# Substitutions in a minibinder against LptC

The target is the bacterial LPS export ABC transporter periplasmic protein LptC.

Target sequence: MKKRAITGIHRTGTAGAVLVVALVASACGSDLDTPVATEELQSMDADFVAYGMVTYVTANGLREGRIEADTAYIYENESTAVLRQMKLIFYDEVGNERATVTGLEGDWNQETNRMVARGDVVLFIHTDSSTIESPEIFYEPEIDRIWSDSATVRTMQDGSVQSGTAFESDMSFENLRIENMRGGARRIF

Starting binder: MKKVKQEIRIKKAEGRPAELLKRYAERLMKKFSGDVTIEIEQPSKNRIIYRAYVDGELYQKMIAKL

Modelled complex:
Amino acid sequence: MKKRAITGIHRTGTAGAVLVVALVASACGSDLDTPVATEELQSMDADFVAYGMVTYVTANGLREGRIEADTAYIYENESTAVLRQMKLIFYDEVGNERATVTGLEGDWNQETNRMVARGDVVLFIHTDSSTIESPEIFYEPEIDRIWSDSATVRTMQDGSVQSGTAFESDMSFENLRIENMRGGARRIF
Amino acid sequence: MKKVKQEIRIKKAEGRPAELLKRYAERLMKKFSGDVTIEIEQPSKNRIIYRAYVDGELYQKMIAKL
């Protein structure tokens, strides 16, 4: 189709061109990433490894969320990614952060945007400044659902604590439920 | 009446790493019906910078190693 390569730059010894190349080379200051990539590819059987990944999820012309990971192992055939040091940011309709999920690891289906966060998972709900902690949190955008089937601890803005065996909510967080809930600020250590 | 523009821009990227990222980019382009611009740049032997824009907005960026 239309391919526009920028080929007008001559390979001459022009000092300005050399300066630009030098600036690009100096931007590669993270030397520690290079030796590890080959081992990670072999151990994870991934097609490639991505670092500093940022992805914005858009629906109906609006950014609904952002996926960040320090490391992502990409599996092209399955359209999946395994994430390390995962952060999910969910936006409201005006572009403010509604909720943030962090976890040590995660799974992202790039076709469906189903996601799982695992390992010290924290869901911070910006609208009421509460947090939910669980070993895993699941997100399914098609049904507007975020949940865990594992131990759930909610800490409210005032410091009170609720705990339960599971939680679920839609992405408004107005319908959040904690299963087998026990609560109150008795003793917080 | 929708004029869709989908393109991949490659700077200084060559060989197998560039080819794998090009294939990844082509699969990404199939997921969107709007404008897609993907930039692949290799500023050094060990780093490939990937940026994808959908309808003029950043969709994805990462540093890839193969």

All structures and outcomes here are computed predictions, assessed at the binding interface rather than measured.

## Variant 1

E7D in binder strand 1 and Y59R in strand 4 score far below the starting design, which remains the reference. Binder E7 has no lasting contact, but Y59 lies against target T55 and Y56 and pairs with the Y56 backbone. The variant cannot be placed reliably on the target. Trading that aromatic ring for a flexible, charged side chain is the likelier cause, though neither substitution is tested alone.

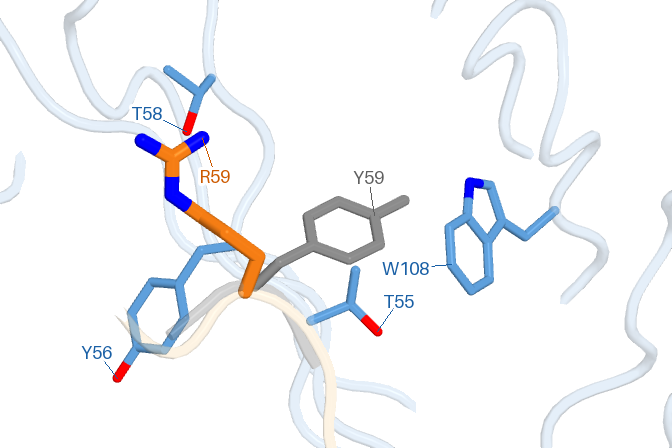
Y59R near target T55, Y56, T58 and W108, with the old side chain gray, the new one orange and target residues blue. In every panel, a dashed line is a polar contact in that particular model; the text follows the consensus of the predictions, so the two can differ.

## Variant 2

With M1Q and K3P in the binder's N-terminal loop and Q6K and I10L in strand 1, predicted affinity increases, and this variant becomes the reference. None of these positions holds a steady target contact before or after, so the contacts do not explain the gain.

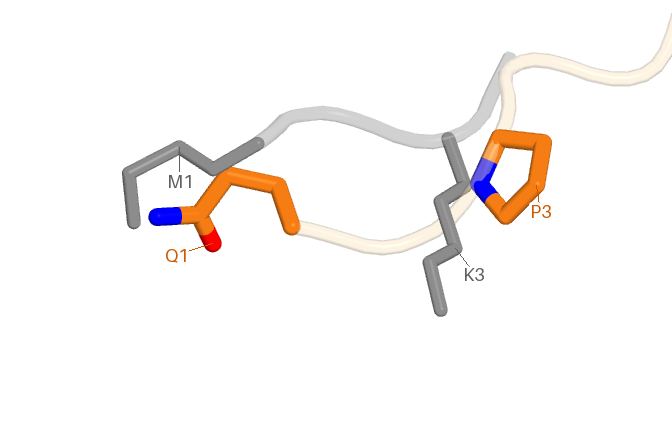
M1Q and K3P, with no target residue near enough to draw.

## Variant 3

E57D in strand 4 and L66G at the binder's C-terminus sharply decrease predicted affinity. In the reference, binder E57 forms a salt bridge with target R63, and L66 rests on target F48. The variant has no dependable binding position. Aspartate's shorter reach or glycine's flexibility could be responsible.

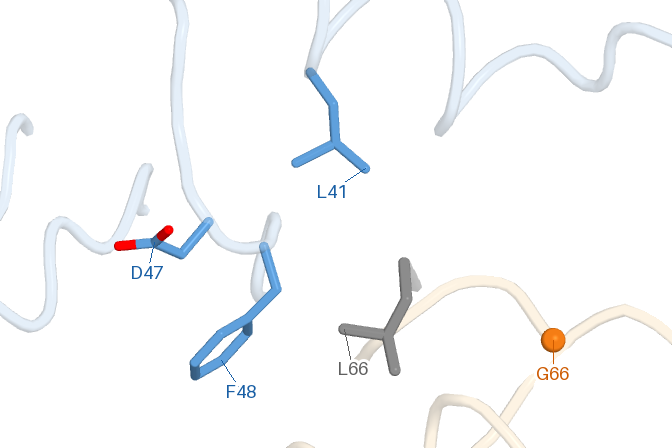
L66G beside target L41, D47 and F48.

## Variant 4

The variant carrying Y24G in helix 1 and I63D in strand 4 is expected to be a much weaker binder. Binder Y24 sits against target F48, I74 and E76 and hydrogen-bonds to Q110, whereas glycine only grazes E76. Binder position 63 switches its backbone partner from target Y51 to V54. The binder moves, and its K31 and L58 lose their contacts. Both the missing ring and the altered strand pairing plausibly contribute.

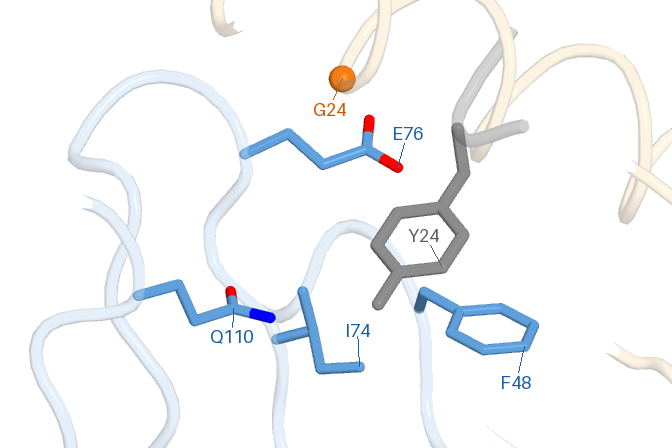
Y24G with target F48, I74, E76 and Q110.

## Variant 5

Y24R and K31L in helix 1, with L58V and K61R in strand 4, score below the reference. Binder R24 keeps the bond to target Q110 and forms a salt bridge with E76, but no longer covers F48 and I74. Binder L31 cannot make lysine's hydrogen bond to the target Q110 backbone, V58 hardly reaches target Y56, and R61 sits near the like charge of target R66. New contacts elsewhere, including binder F32 against target T58, apparently do not compensate.

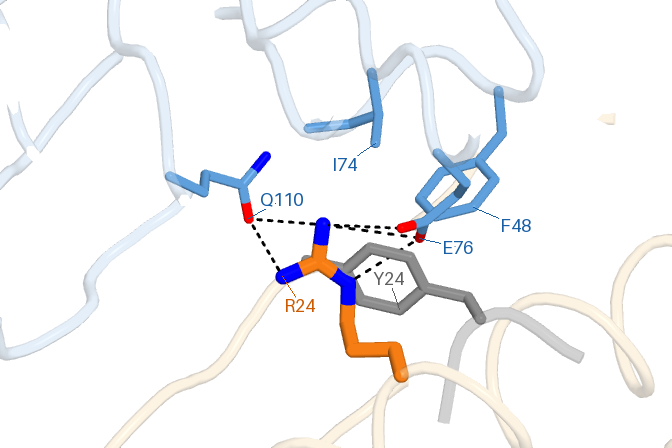
Y24R with target F48, I74, E76 and Q110.

## Variant 6

L28P in helix 1 and L66V at the C-terminus increase predicted affinity, and both are carried into the new reference. Binder position 28 has no stable contact either way, and V66 gives up leucine's contact with target F48, which therefore seems dispensable. Binder R27 now lies against target S79 and Q110 instead of E76. Proline usually disturbs a helix and might reposition this one, but the cause of the gain is uncertain.

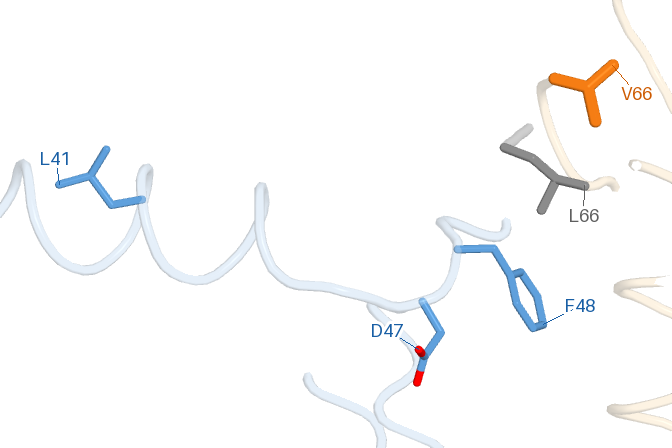
L66V beside target L41, D47 and F48.

## Variant 7

With L20I and R27K in helix 1 and K61R and A64R in strand 4, predicted affinity decreases greatly. No reliable complex emerges. In the reference, binder L20 and A64 touch target F48, R27 forms a salt bridge with target E111, and K61 pairs with target V54. A long, charged arginine at binder position 64 seems poorly suited to the nonpolar F48 ring, although the other substitutions may share the cost.

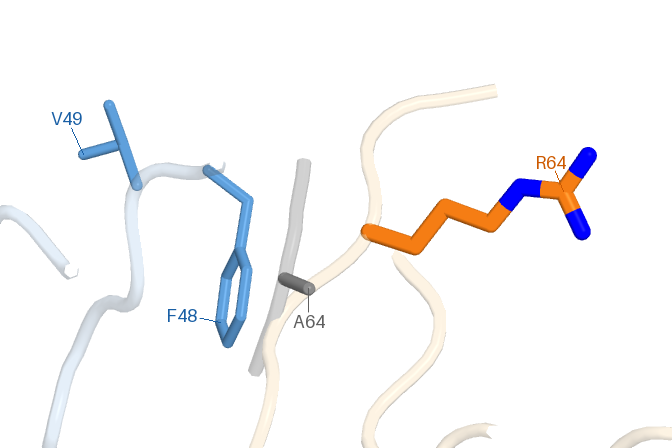
A64R next to target F48 and V49.

## Variant 8

K61L and I63P, both in strand 4, score far below the reference. Backbone bonds to target V54 and Y51 persist, and the proline nestles against target Y51 and G52. However, the binder shifts, and its helix residues L20, Y24 and R27 lose packing against target F48, E76 and Q110, respectively. Proline lacks a backbone NH and fits strands poorly, so it may distort this edge enough to displace the helix.

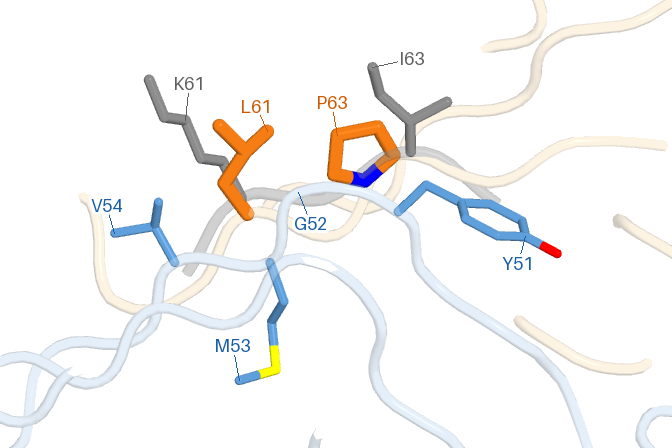
I63P and K61L along target Y51, G52, M53 and V54.

## Variant 9

E57N and M62A in strand 4 are expected to give a far weaker binder. Its position on the target becomes uncertain. Asparagine removes the charge that pairs with target R63, while alanine is probably too small to fill the place of binder M62 among target F48, A50 and M53. Either loss could account for the result.

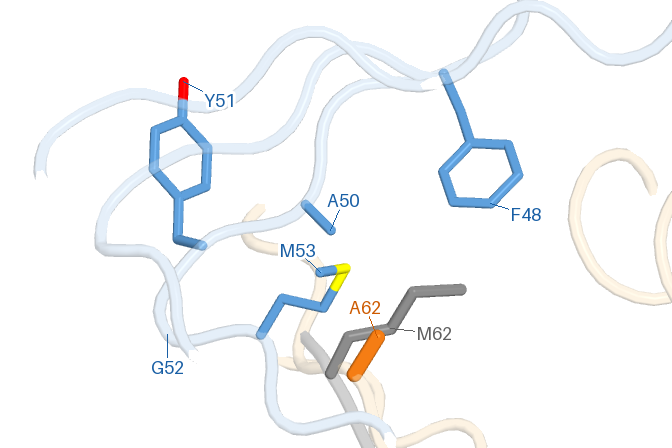
M62A with target F48, A50, Y51, G52 and M53.

## Variant 10

Combining L21M in helix 1 with L58S, K61Y and A64F in strand 4 decreases predicted affinity. Binder M21 still meets target F48. Binder S58 and Y61 keep their backbone bonds but lose packing against target Y56 and V54, respectively. Binder F64 spreads across target F48, A50 and I74, while binder M62 loses F48 and gains I74. The large ring may be crowding its neighbor, offsetting its own added contacts.

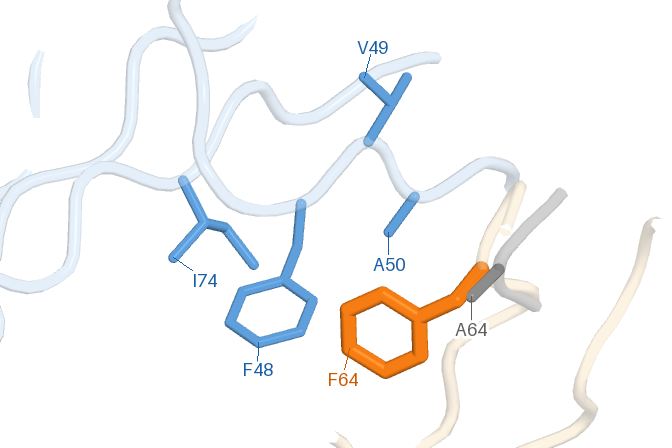
A64F with target F48, V49, A50 and I74.

## Variant 11

The strand 4 substitutions Y59L, Q60T, K61V and K65L score far below the reference. The original side chains lie along target Y51, V54, T55 and Y56, with binder Q60 hydrogen-bonding to T55. The variant finds no convincing placement. Threonine and valine generally favor strands, but these shorter replacements may not reach the same target surface.

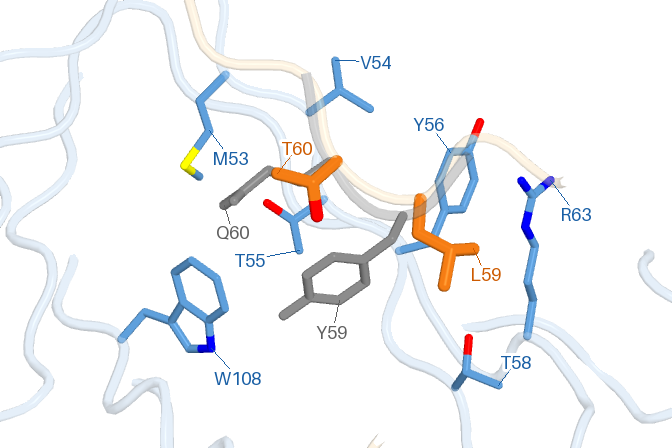
Y59L and Q60T near target M53, V54, T55, Y56, T58, R63 and W108.

## Variant 12

K61W and I63L in strand 4 leave predicted affinity essentially unchanged, and the reference stays. Although the binder shifts, both positions keep their backbone bonds, to target V54 and Y51. The tryptophan leans on target G52, whereas lysine leans on V54. This suggests that backbone pairing matters more here than the exact side chains.

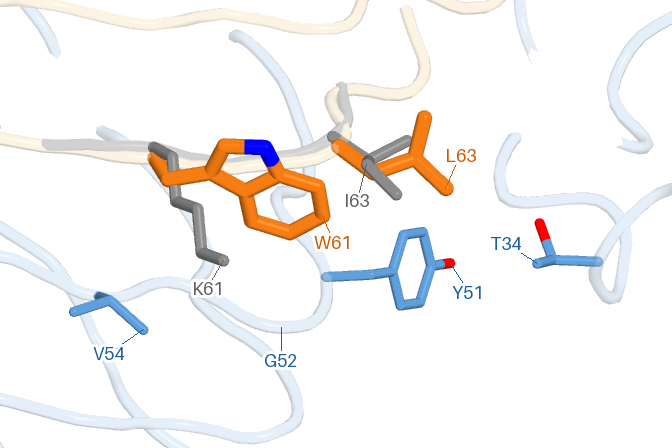
K61W and I63L near target T34, Y51, G52 and V54.

## Variant 13

With L20P in helix 1 and E57K, I63V and A64I in strand 4, the design is expected to be a weaker binder. Binder P20 and I64 still touch target F48, and V63 adds packing against target Y51. Binder K57 loses the salt bridge and brings a positive charge near target R63. The binder also moves, drawing its R27 off target S79 and Q110. The charge reversal and the helix proline are both plausible causes.

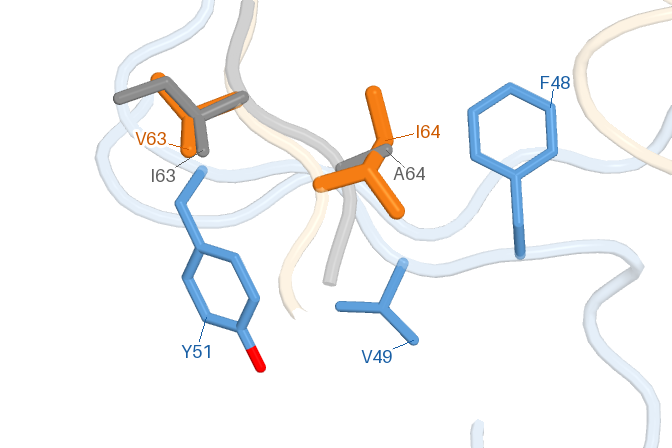
A64I and I63V with target F48, V49 and Y51.

## Variant 14

V4P in the N-terminal loop and A64V in strand 4 score above the reference, and this variant replaces it. Binder position 4 has no persistent target contact, while V64 meets target F48 as alanine does. Binder R27 trades its packing on target S79 and Q110 for hydrogen bonds to Q110 and the Y75 and E78 backbones, and binder Y24 comes off target E76. Valine's modest nonpolar bulk and preference for strands may suit this site, but its effect cannot be separated from that of V4P.

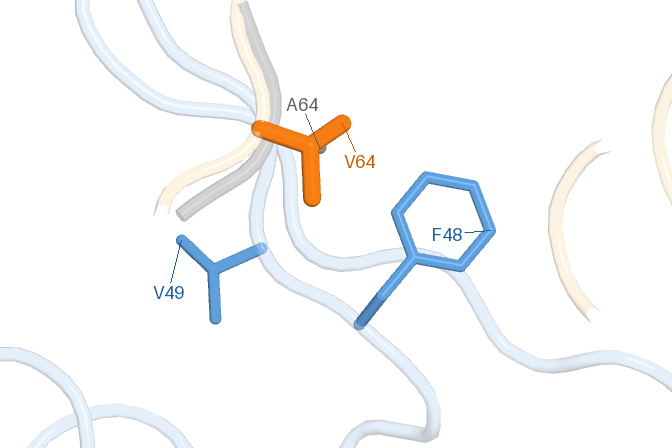
A64V next to target F48 and V49.

## Variant 15

R23K in helix 1, together with Y59F, K61E and K65P in strand 4, decreases predicted affinity. The salt bridge from binder R23 to target E76 fades to a glancing contact with lysine. Binder F59 keeps its backbone bond but loses tyrosine's packing against target T55 and Y56. Binder E61 still pairs with target V54, and P65 still rests on target Y51. Binder R27 also loses its bonds to the target backbone, so the cost may come from both helix and strand.

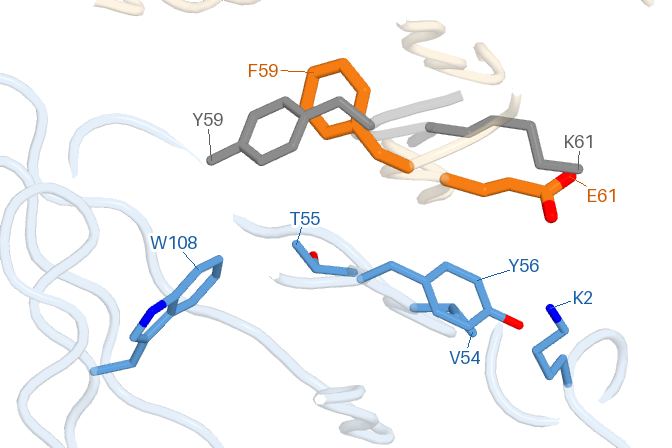
Y59F and K61E near target K2, V54, T55, Y56 and W108.

## Variant 16

L21I in helix 1, with E57K, Y59F and K61Q in strand 4, scores far below the reference. Binder I21 stays on target F48, Q61 stays paired with target V54, and position 57 only brushes target R63 before and after. Binder F59 again loses its packing, the binder shifts, and its R27 releases the backbones of target Y75, E76 and E78. The repeated pattern hints that the Y59 hydroxyl helps seat the ring, though no variant isolates it.

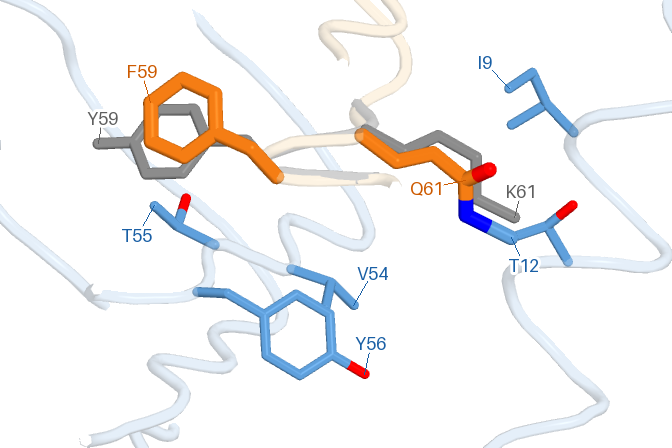
Y59F and K61Q near target I9, T12, V54, T55 and Y56.

## Best design and what the predictions favor

Variant 14 is the best design, with predicted affinity far above the start and a confidently modelled interface. It carries M1Q, K3P, V4P, Q6K, I10L, L28P, A64V and L66V. Most of these make no steady target contact, so some of the gain may be indirect.

Final binder: QKPPKKEIRLKKAEGRPAELLKRYAERPMKKFSGDVTIEIEQPSKNRIIYRAYVDGELYQKMIVKV

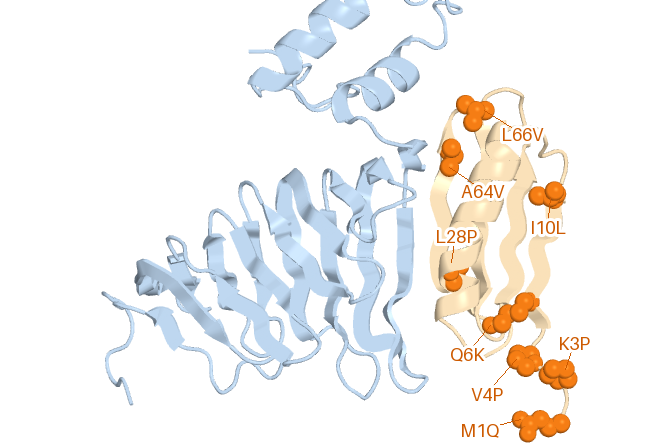
The whole final complex, with the target pale blue, the binder pale orange and side chains that differ from the start as orange spheres.

The predictions favor a binder strand that pairs with LptC through the backbones of binder positions 59, 61 and 63, opposite target Y56, V54 and Y51. Binder L58, Y59 and Q60 add nonpolar, aromatic and hydrogen-bonding side chains over target T55 and Y56, while K65 lies on target Y51. Binder positions 61 and 63 allow some variety, accepting tryptophan and leucine together.

Around target F48, they favor a nonpolar cluster of binder L21, Y24, M62 and a compact V64. The helix also supplies positively charged hydrogen-bond donors: R23 for target E76, R27 for the backbone of the target loop from Y75 to E78, and K31 for the target Q110 backbone.

They disfavor removing the ring at binder position 24, replacing Y59 or E57, shortening L58 or M62, placing proline or aspartate at 63, and placing arginine or phenylalanine at 64. Each of these changes comes with other substitutions, so the individual preferences remain inferences.